Antibody Fv variants against a Hungatella VOC family protein

The starting design was an antibody Fv modelled against a VOC family protein from Hungatella, with all six CDRs touching a site made largely of loops beside a short helix. All structures and binding changes here came from computer prediction, not from laboratory measurement.

Target sequence: MEFTPYIRFNGSCREAVEFYAKAFGAEQPKFLTFGESGENPAWPMPEEAKKLIMHTEITVKGKKLMFSDTFPGMPYEQGNHITIALMPEDEETARNIFRHLKEGGKAEMELSETAWSSCFGMVTDRYGIGWQINVLREH

Starting design: VH: QVQLVQSGAEVKKPGSSVKVSCKVSGGSISKRGINWVRQAPGQGLEWMGRIYAKVDFTNYAQKFQGRVTITADESTSTAYMELSSLRSEDTAVYYCARGTFIEALEIWGQGTMVTVSS VL: DIQMTQSPSSLSASVGDRVTITCQASQDIQSFLNWYQHKPGKAPNLLISDATSLQTGVPSRFSGSGSGTHFTFTISSLQPEDIATYYCQHGNFMTPVTFGQGTKLEIK

Predicted starting complex, target first:
Amino acid sequence: MEFTPYIRFNGSCREAVEFYAKAFGAEQPKFLTFGESGENPAWPMPEEAKKLIMHTEITVKGKKLMFSDTFPGMPYEQGNHITIALMPEDEETARNIFRHLKEGGKAEMELSETAWSSCFGMVTDRYGIGWQINVLREH
Amino acid sequence: QVQLVQSGAEVKKPGSSVKVSCKVSGGSISKRGINWVRQAPGQGLEWMGRIYAKVDFTNYAQKFQGRVTITADESTSTAYMELSSLRSEDTAVYYCARGTFIEALEIWGQGTMVTVSS
Amino acid sequence: DIQMTQSPSSLSASVGDRVTITCQASQDIQSFLNWYQHKPGKAPNLLISDATSLQTGVPSRFSGSGSGTHFTFTISSLQPEDIATYYCQHGNFMTPVTFGQGTKLEIK
Repeated sequence: MEFTPYIRFNGSCREAVEFYAKAFGAEQPKFLTFGESGENPAWPMPEEAKKLIMHTEITVKGKKLMFSDTFPGMPYEQGNHITIALMPEDEETARNIFRHLKEGGKAEMELSETAWSSCFGMVTDRYGIGWQINVLREH
Repeated sequence: QVQLVQSGAEVKKPGSSVKVSCKVSGGSISKRGINWVRQAPGQGLEWMGRIYAKVDFTNYAQKFQGRVTITADESTSTAYMELSSLRSEDTAVYYCARGTFIEALEIWGQGTMVTVSS
Repeated sequence: DIQMTQSPSSLSASVGDRVTITCQASQDIQSFLNWYQHKPGKAPNLLISDATSLQTGVPSRFSGSGSGTHFTFTISSLQPEDIATYYCQHGNFMTPVTFGQGTKLEIK
């Protein structure tokens, strides 16, 4: 069994994932749109839905993050009770990622040393997704 | 006009693996889901998994998780389903099918009979 | 996983009869339900998508209805060529696809 984050957006998926790919140094993502995945003549698709992202993903250090838009008319509510913890190998990587994620967002806690981390911070990005940055202490 | 053409029948021993191919002709493999569905003798239709090749997005039925691997080669317009650790219960006709994002499976391959016997 | 329960498991009817098959989903699936006809020696054939939408080339005697958890498939006037097993199926790109157990239709 493996757990993989699957993050939904309300129309901003392409922009958000391009932002994350840059922030994490991931390869340019490939996008599959609702329009290109197939329209059924008996179930016509609104024009605004055709460009929305049905699925995309990025891989960061061998781990996947998955993303989609929400199809128009489906429920969408953005919450703040789940965050994604990133554990970069060193402080330089942590600072670079935090700087990118903070652009247009809000540092909930600026990067600093704590009892459990040599470089810890929390940020809500411009798309409303919460991140923790955590470089674990060495022995 | 779009057709799914599968590889030929196979006879396998228990414990071995089988790899069935599904070639998409008259269309692209990359943007539509390629699903794998089987039917054992006297049984109903059973979904095994699916791939969206453009984004390498796969899903597997829980029953087959760990034994099934679905891949695609966009350059040859061919999807593959590999089932490992074969048992006699895996004797079935295996279909590939192309769907939409709501998984209405509109186009089906002709089926591949896989017989598992000692 | 979402489970699909068909009723009945088998059915005998006469040519000209109205035939009804039901499908119950274990949770609300909106209208994301499809119906298939499967004849021996052939691949399954999609008849109805999205609960009610008749596929191109499918005779008008076939129809579907329902939403949420309860769905109905109807053949208004049974023909000899309609002998087959019929399946309901739910899925979307994010979830596992599930089939009902099938309904075997025979002519009396």

Numbering runs sequentially along each chain rather than by an antibody scheme, and binder residues are marked VH or VL. VH F101 lay among the target's F34, W43, M45, M54 and F71, while VH Y52 and VL F93 also leaned on target M54. VH K31, R32 and K54 met the helix at target E36 and S37. VH V55 and F57 shared target H55, and VL D50 hydrogen-bonded to target W43.

The first variant had three VH substitutions: R to Q at position 32, K to L at position 54 and V to M at position 55. On the target, the arginine had hydrogen-bonded to the S37 backbone, the lysine had engaged E36 and the F31 backbone, and the valine had touched K30, F31, L32 and H55. The variant was predicted to lose affinity relative to the incumbent, the best design so far. No reliable pose emerged. Leucine cannot form the lysine's salt bridge, which may have contributed.

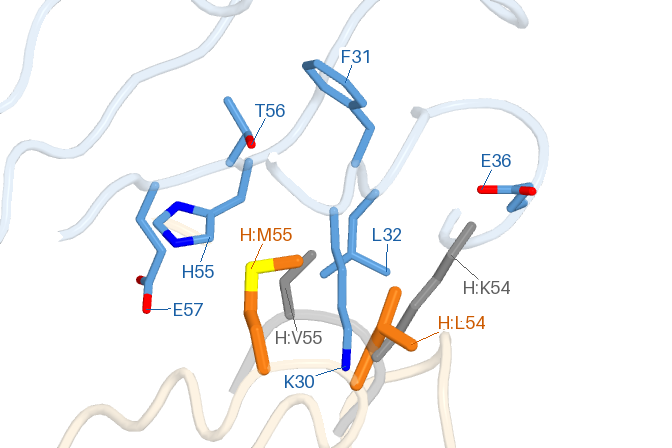
VH V to M at position 55 and K to L at position 54 near target F31, L32, E36 and H55, with old side chains gray, new ones orange and target residues blue. Only one of the repeated predictions is pictured each time, with dashes for its possible hydrogen bonds; the text follows the consensus of the predictions, so the two can differ.

The next variant changed VH Y to G at position 52, V to S at position 55 and F to L at position 101. The tyrosine had rested on target L32 and M54, the valine on K30 to L32 and H55, and the phenylalanine in the cluster around M45. Against the incumbent, its predicted binding was judged worse. It could not be placed with confidence, perhaps because three nonpolar contacts had shrunk at once.

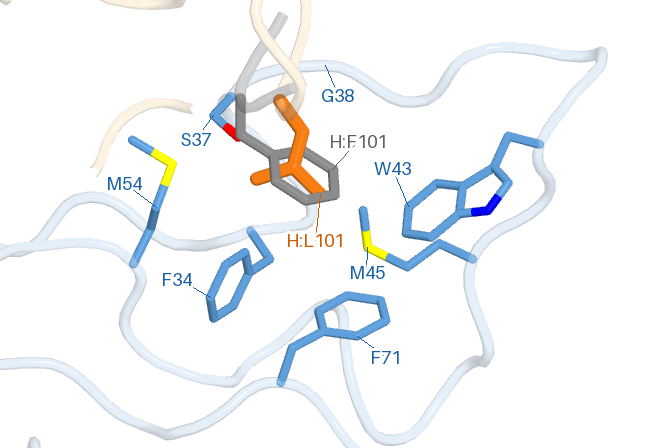
VH F to L at position 101, laid onto the earlier design's pose, among target F34, W43, M45, M54 and F71.

Another combined VH I to E at position 29, F to W at position 57 and A to G at position 104. Only the phenylalanine had made steady contacts, with target Y6, H55 and M66. The computed binding outlook was negative. The pose was uncertain, leaving no contacts to show which substitution mattered.

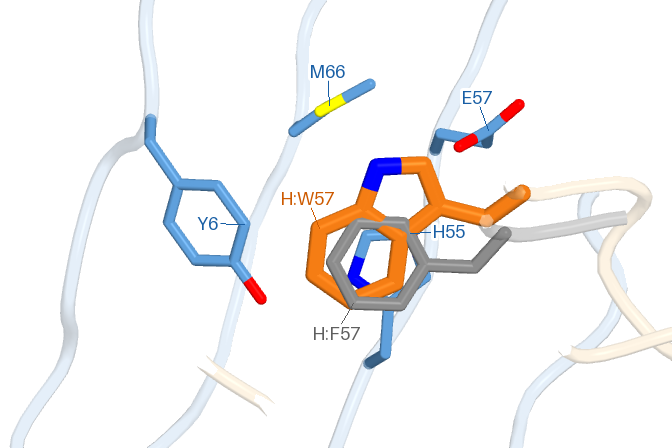
VH F to W at position 57, laid onto the earlier design's pose, beside target Y6, H55, E57 and M66.

VH K to S at position 31 and F to D at position 101 came with VL F to Y at position 93. The lysine had paired with target E36, and both phenylalanines had touched target F34 and M54. This variant was expected to lose affinity, and it had no dependable pose. A carboxylate in a hydrophobic cluster was a plausible cause, though it was not tested alone.

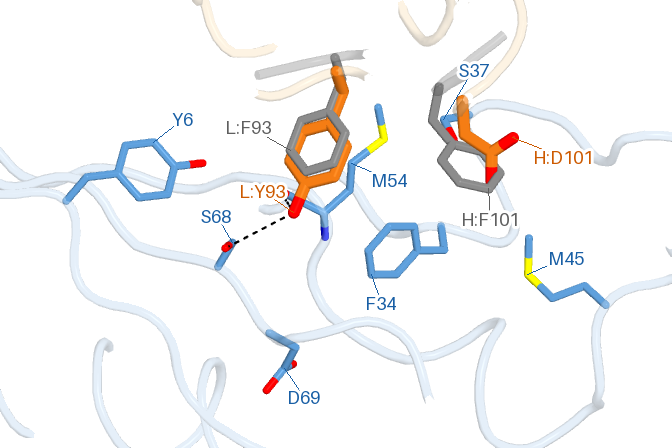
VH F to D at position 101 and VL F to Y at position 93, with target Y6, F34, M45 and M54.

VH F to L at position 101 was then tried alone, replacing the ring that lay among the target's aromatics and methionines. Its modelled binding was judged worse than the incumbent's. The placement was unresolved, but the result suggested that hydrophobicity alone was not enough and that the site preferred a larger, flat ring.

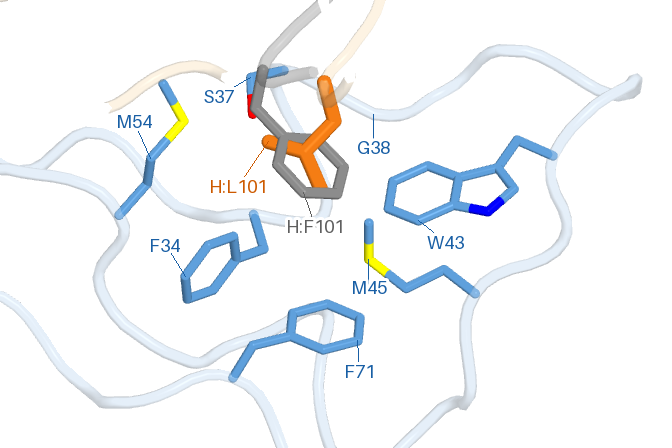
VH F to L at position 101 among target F34, W43, M45, M54 and F71.

VH F to T at position 57 replaced the ring lying against target Y6, H55 and M66. The predicted binding outlook was unfavorable. No trustworthy pose was found; a small, polar threonine probably could not cover the same surface.

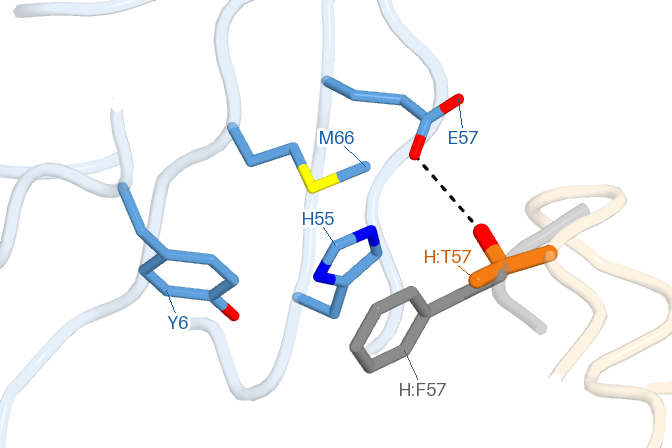
VH F to T at position 57 beside target Y6, H55, E57 and M66.

VH R to V at position 32 changed the residue that lay against target S37 and hydrogen-bonded to its backbone. The variant lost affinity in the prediction, and its position on the target was unclear. Valine lacks arginine's reach and side-chain donors, which likely mattered here.

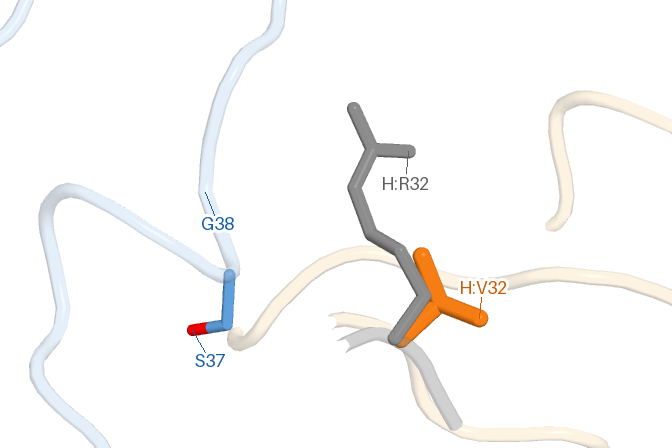
VH R to V at position 32 next to target S37 and G38.

VH A to I at position 104 altered a CDR-H3 residue with no consistent target contact. Compared with the incumbent, its predicted binding was judged far better, and it became the new incumbent. The isoleucine only grazed target N40 and W43. Elsewhere, VH F101 reached target S37 and VL F32 reached target W43, while VH V55 left target F31. So light a direct contact hardly explained the gain; the bulkier side chain may have steadied the surrounding loops.

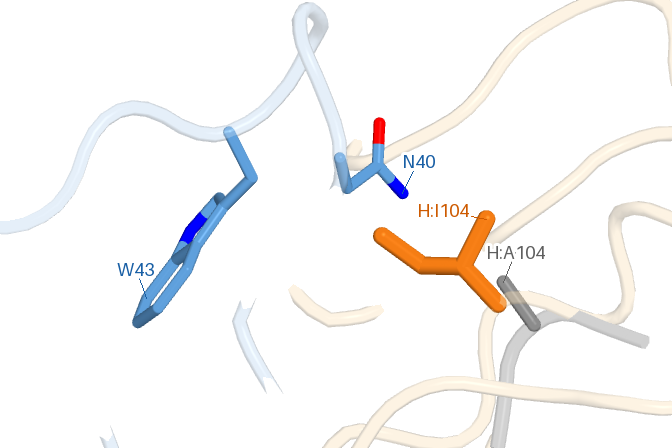
VH A to I at position 104 near target N40 and W43.

On that background, VL F to K at position 93 replaced a ring resting on target F34 and M54. The computed binding outlook was positive, and the lysine was carried forward. It still lay against M54, and it added hydrogen bonds to that residue's backbone and to target Y6 and S68. VH R32 also bonded to the target's E36 backbone, and VH V55 regained target F31. Lysine apparently suited this mixed surface, its carbon chain covering the methionine while its amine reached oxygens that phenylalanine could not bond with.

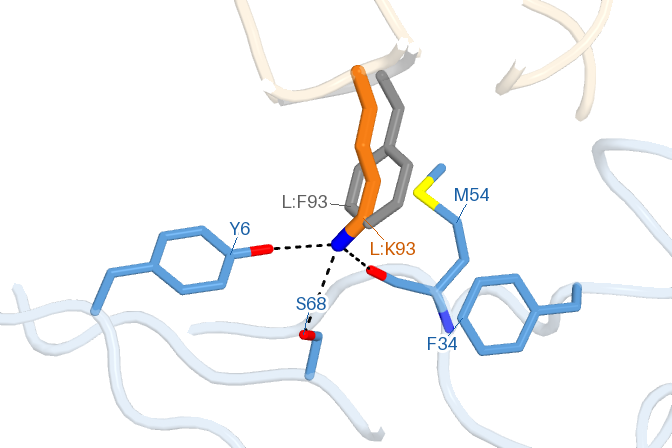
VL F to K at position 93 with target Y6, F34, M54 and S68.

Next came VH V to G at position 55, with VL S to N at position 53 and K to S at position 93. On the target, the valine had covered K30 to L32 and H55, the serine had bonded to the A42 backbone, and the lysine to Y6, S68 and the M54 backbone. The variant was predicted to lose a great deal of affinity and gave no credible pose. Several separate footholds had probably weakened together.

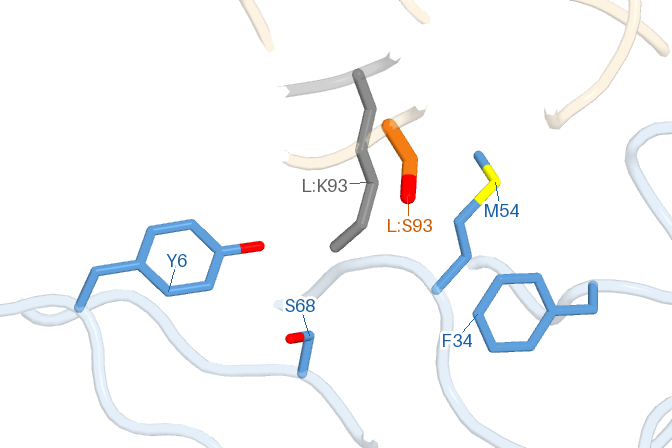
VL K to S at position 93 with target Y6, F34, M54 and S68.

VH K to T at position 31 was combined with VL F to H at position 32 and S to P at position 49. The lysine had touched target L32 and formed a salt bridge with E36, the phenylalanine had rested on W43, and the framework serine had just brushed A42. Modelled binding was judged better than the incumbent's, so all three were kept. The threonine stayed against target L32 and E36, trading the salt bridge for a hydrogen bond to the E36 backbone. The histidine retained W43, and the proline settled against A42. Either the new bond or the closer packing could have helped, but no variant separated them.

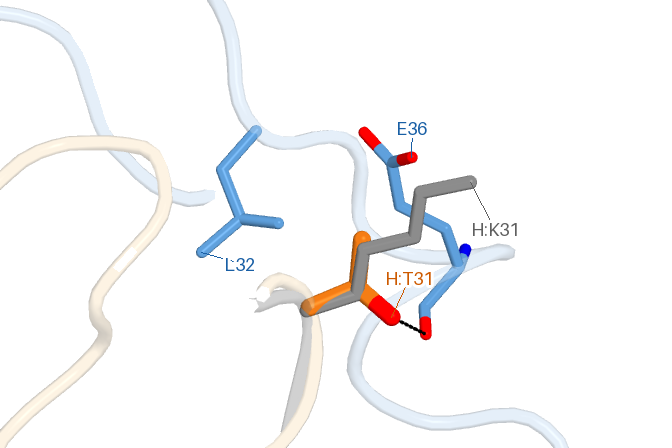
VH K to T at position 31 beside target L32 and E36.

The following variant changed VH T to K at position 31 and V to I at position 55, plus VL K to Y at position 93. On the target, the threonine had bonded to the E36 backbone, the valine had covered K30 to L32 and H55, and the lysine had engaged Y6, S68 and M54. The predicted binding outlook was strongly negative. The E36 salt bridge returned and the isoleucine kept the valine's partners, but the tyrosine lay on target F34 and M54 without hydrogen bonds. VH R32 and F101 also lost bonds to the target backbone at E36, E39 and S37. These combined polar losses were the likely cause.

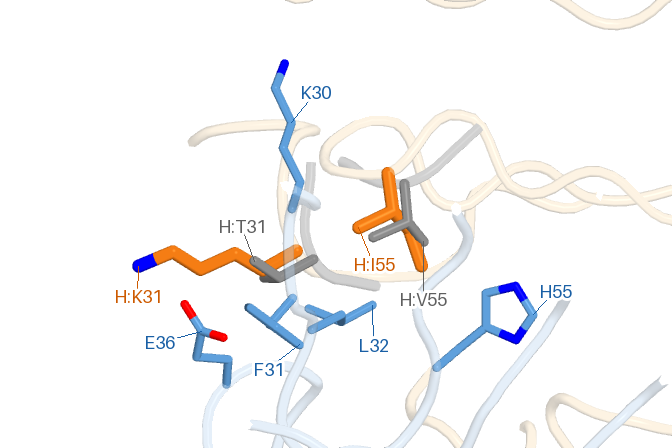
VH V to I at position 55 and T to K at position 31, with target K30, F31, L32, E36 and H55.

VL K to V at position 93 changed only the residue bonded to target Y6, S68 and the M54 backbone. The variant was computed to lose affinity. Valine kept just the nonpolar contact with M54, and VL S53 lost its bond to the target's A42 backbone. This supported the inference that the lysine's value lay in its amine.

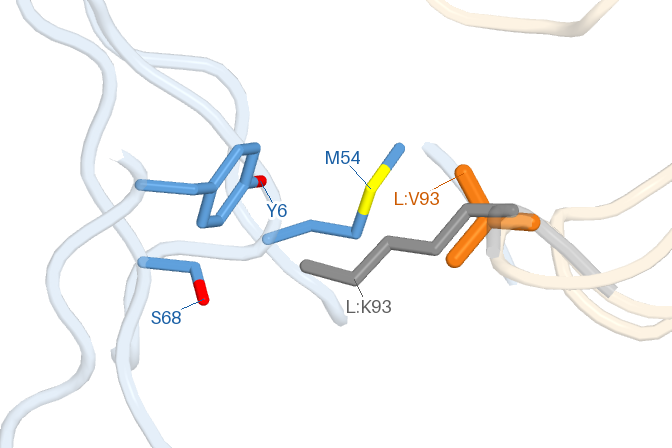
VL K to V at position 93 with target Y6, M54 and S68.

VH E to D at position 106 shortened a side chain hydrogen-bonded to target N40. Its predicted binding was judged about equivalent, and the incumbent stayed. The aspartate scarcely reached N40, suggesting that this bond contributed little.

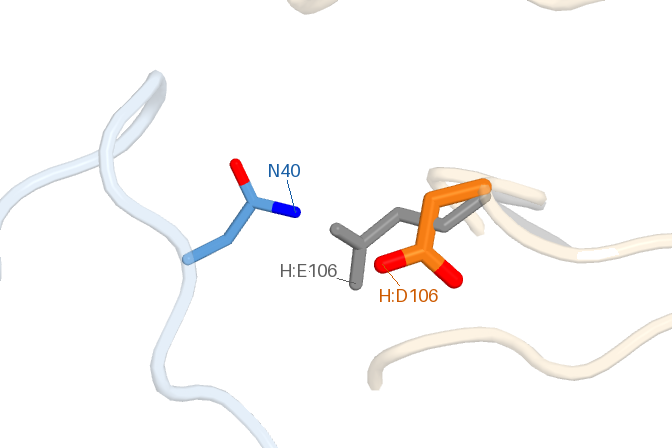
VH E to D at position 106 near target N40.

A further VH variant carried T to Y at position 31, K to R at position 54 and I to G at position 104. On the target, the threonine had met L32 and E36, the lysine had held F31 and E36, and the isoleucine had skimmed N40 and W43. The modelled binding outlook was strongly unfavorable. The tyrosine kept the packing but not the backbone bond, the arginine gave up the lysine's contacts and sat near the like-charged target K30, and the glycine had no steady partner. VL D50 gained a bond to target W43, but VL H32 left that residue, VL P49 left target A42, and VH R32 lost its bond to target E36. Charge repulsion and a looser CDR-H3 may both have contributed.

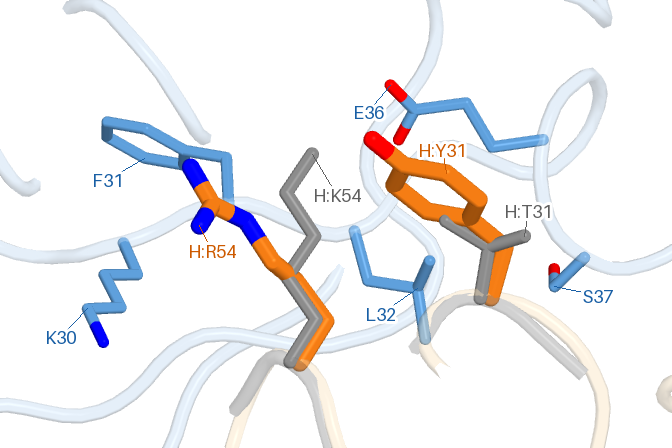
VH T to Y at position 31 and K to R at position 54, with target K30, F31, L32 and E36.

VH F to N at position 101 replaced the ring touching target F34, S37, G38, W43, M45, M54 and F71. The variant was predicted to lose affinity. Asparagine added hydrogen bonds to target S37 and the F34 backbone but packed only against S37 and M54, and VL S53 lost its bond to target A42. The new polar bonds apparently could not repay the lost hydrophobic burial.

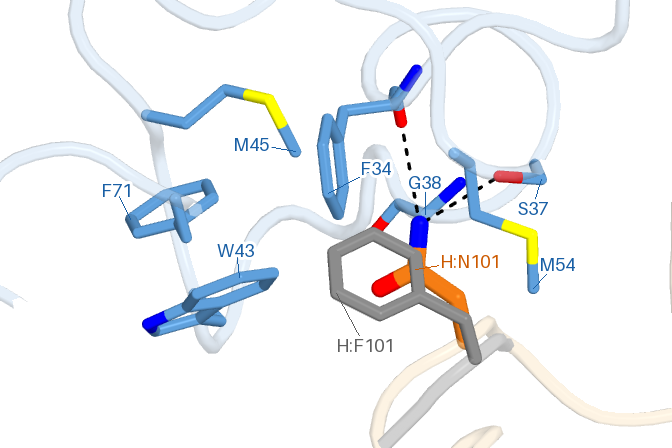
VH F to N at position 101 among target F34, S37, W43, M45, M54 and F71.

The best design overall carried VH K to T at position 31 and A to I at position 104, with VL F to H at position 32, S to P at position 49 and F to K at position 93. Its predicted binding was far better than the starting design's, and its interface was modelled with confidence.

Final design: VH: QVQLVQSGAEVKKPGSSVKVSCKVSGGSISTRGINWVRQAPGQGLEWMGRIYAKVDFTNYAQKFQGRVTITADESTSTAYMELSSLRSEDTAVYYCARGTFIEILEIWGQGTMVTVSS VL: DIQMTQSPSSLSASVGDRVTITCQASQDIQSHLNWYQHKPGKAPNLLIPDATSLQTGVPSRFSGSGSGTHFTFTISSLQPEDIATYYCQHGNKMTPVTFGQGTKLEIK

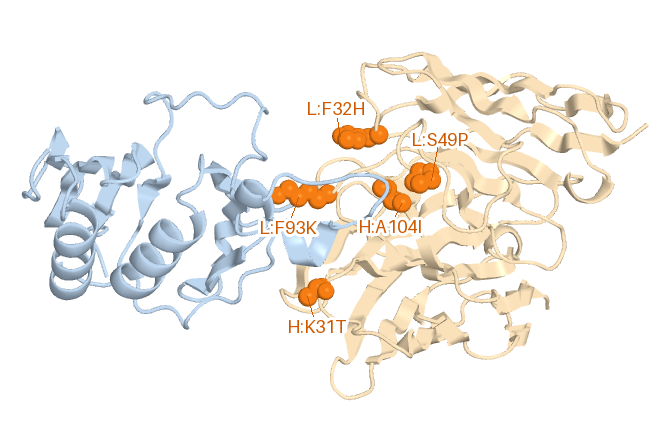
The whole final complex, with the target pale blue, the binder pale orange and side chains that differ from the start as orange spheres.

For this target, the predictions favored phenylalanine at VH 101 to fill the aromatic and methionine cluster, lysine at VL 93 to donate hydrogen bonds to target Y6, S68 and the M54 backbone, and the bulk of isoleucine at VH 104. They also favored keeping a long donor, arginine, at VH 32 and a phenyl ring at VH 57. Support for VH T31, Y52, K54 and V55 and for VL H32, P49 and S53 came only from contacts and combined substitutions, while VH 106 accepted either acidic residue. They disfavored smaller or polar replacements for the rings at VH 57 and 101, side chains at VL 93 that gave up the lysine's hydrogen bonds and, less certainly, glycine at VH 52, 55 or 104 and arginine at VH 54 beside target K30.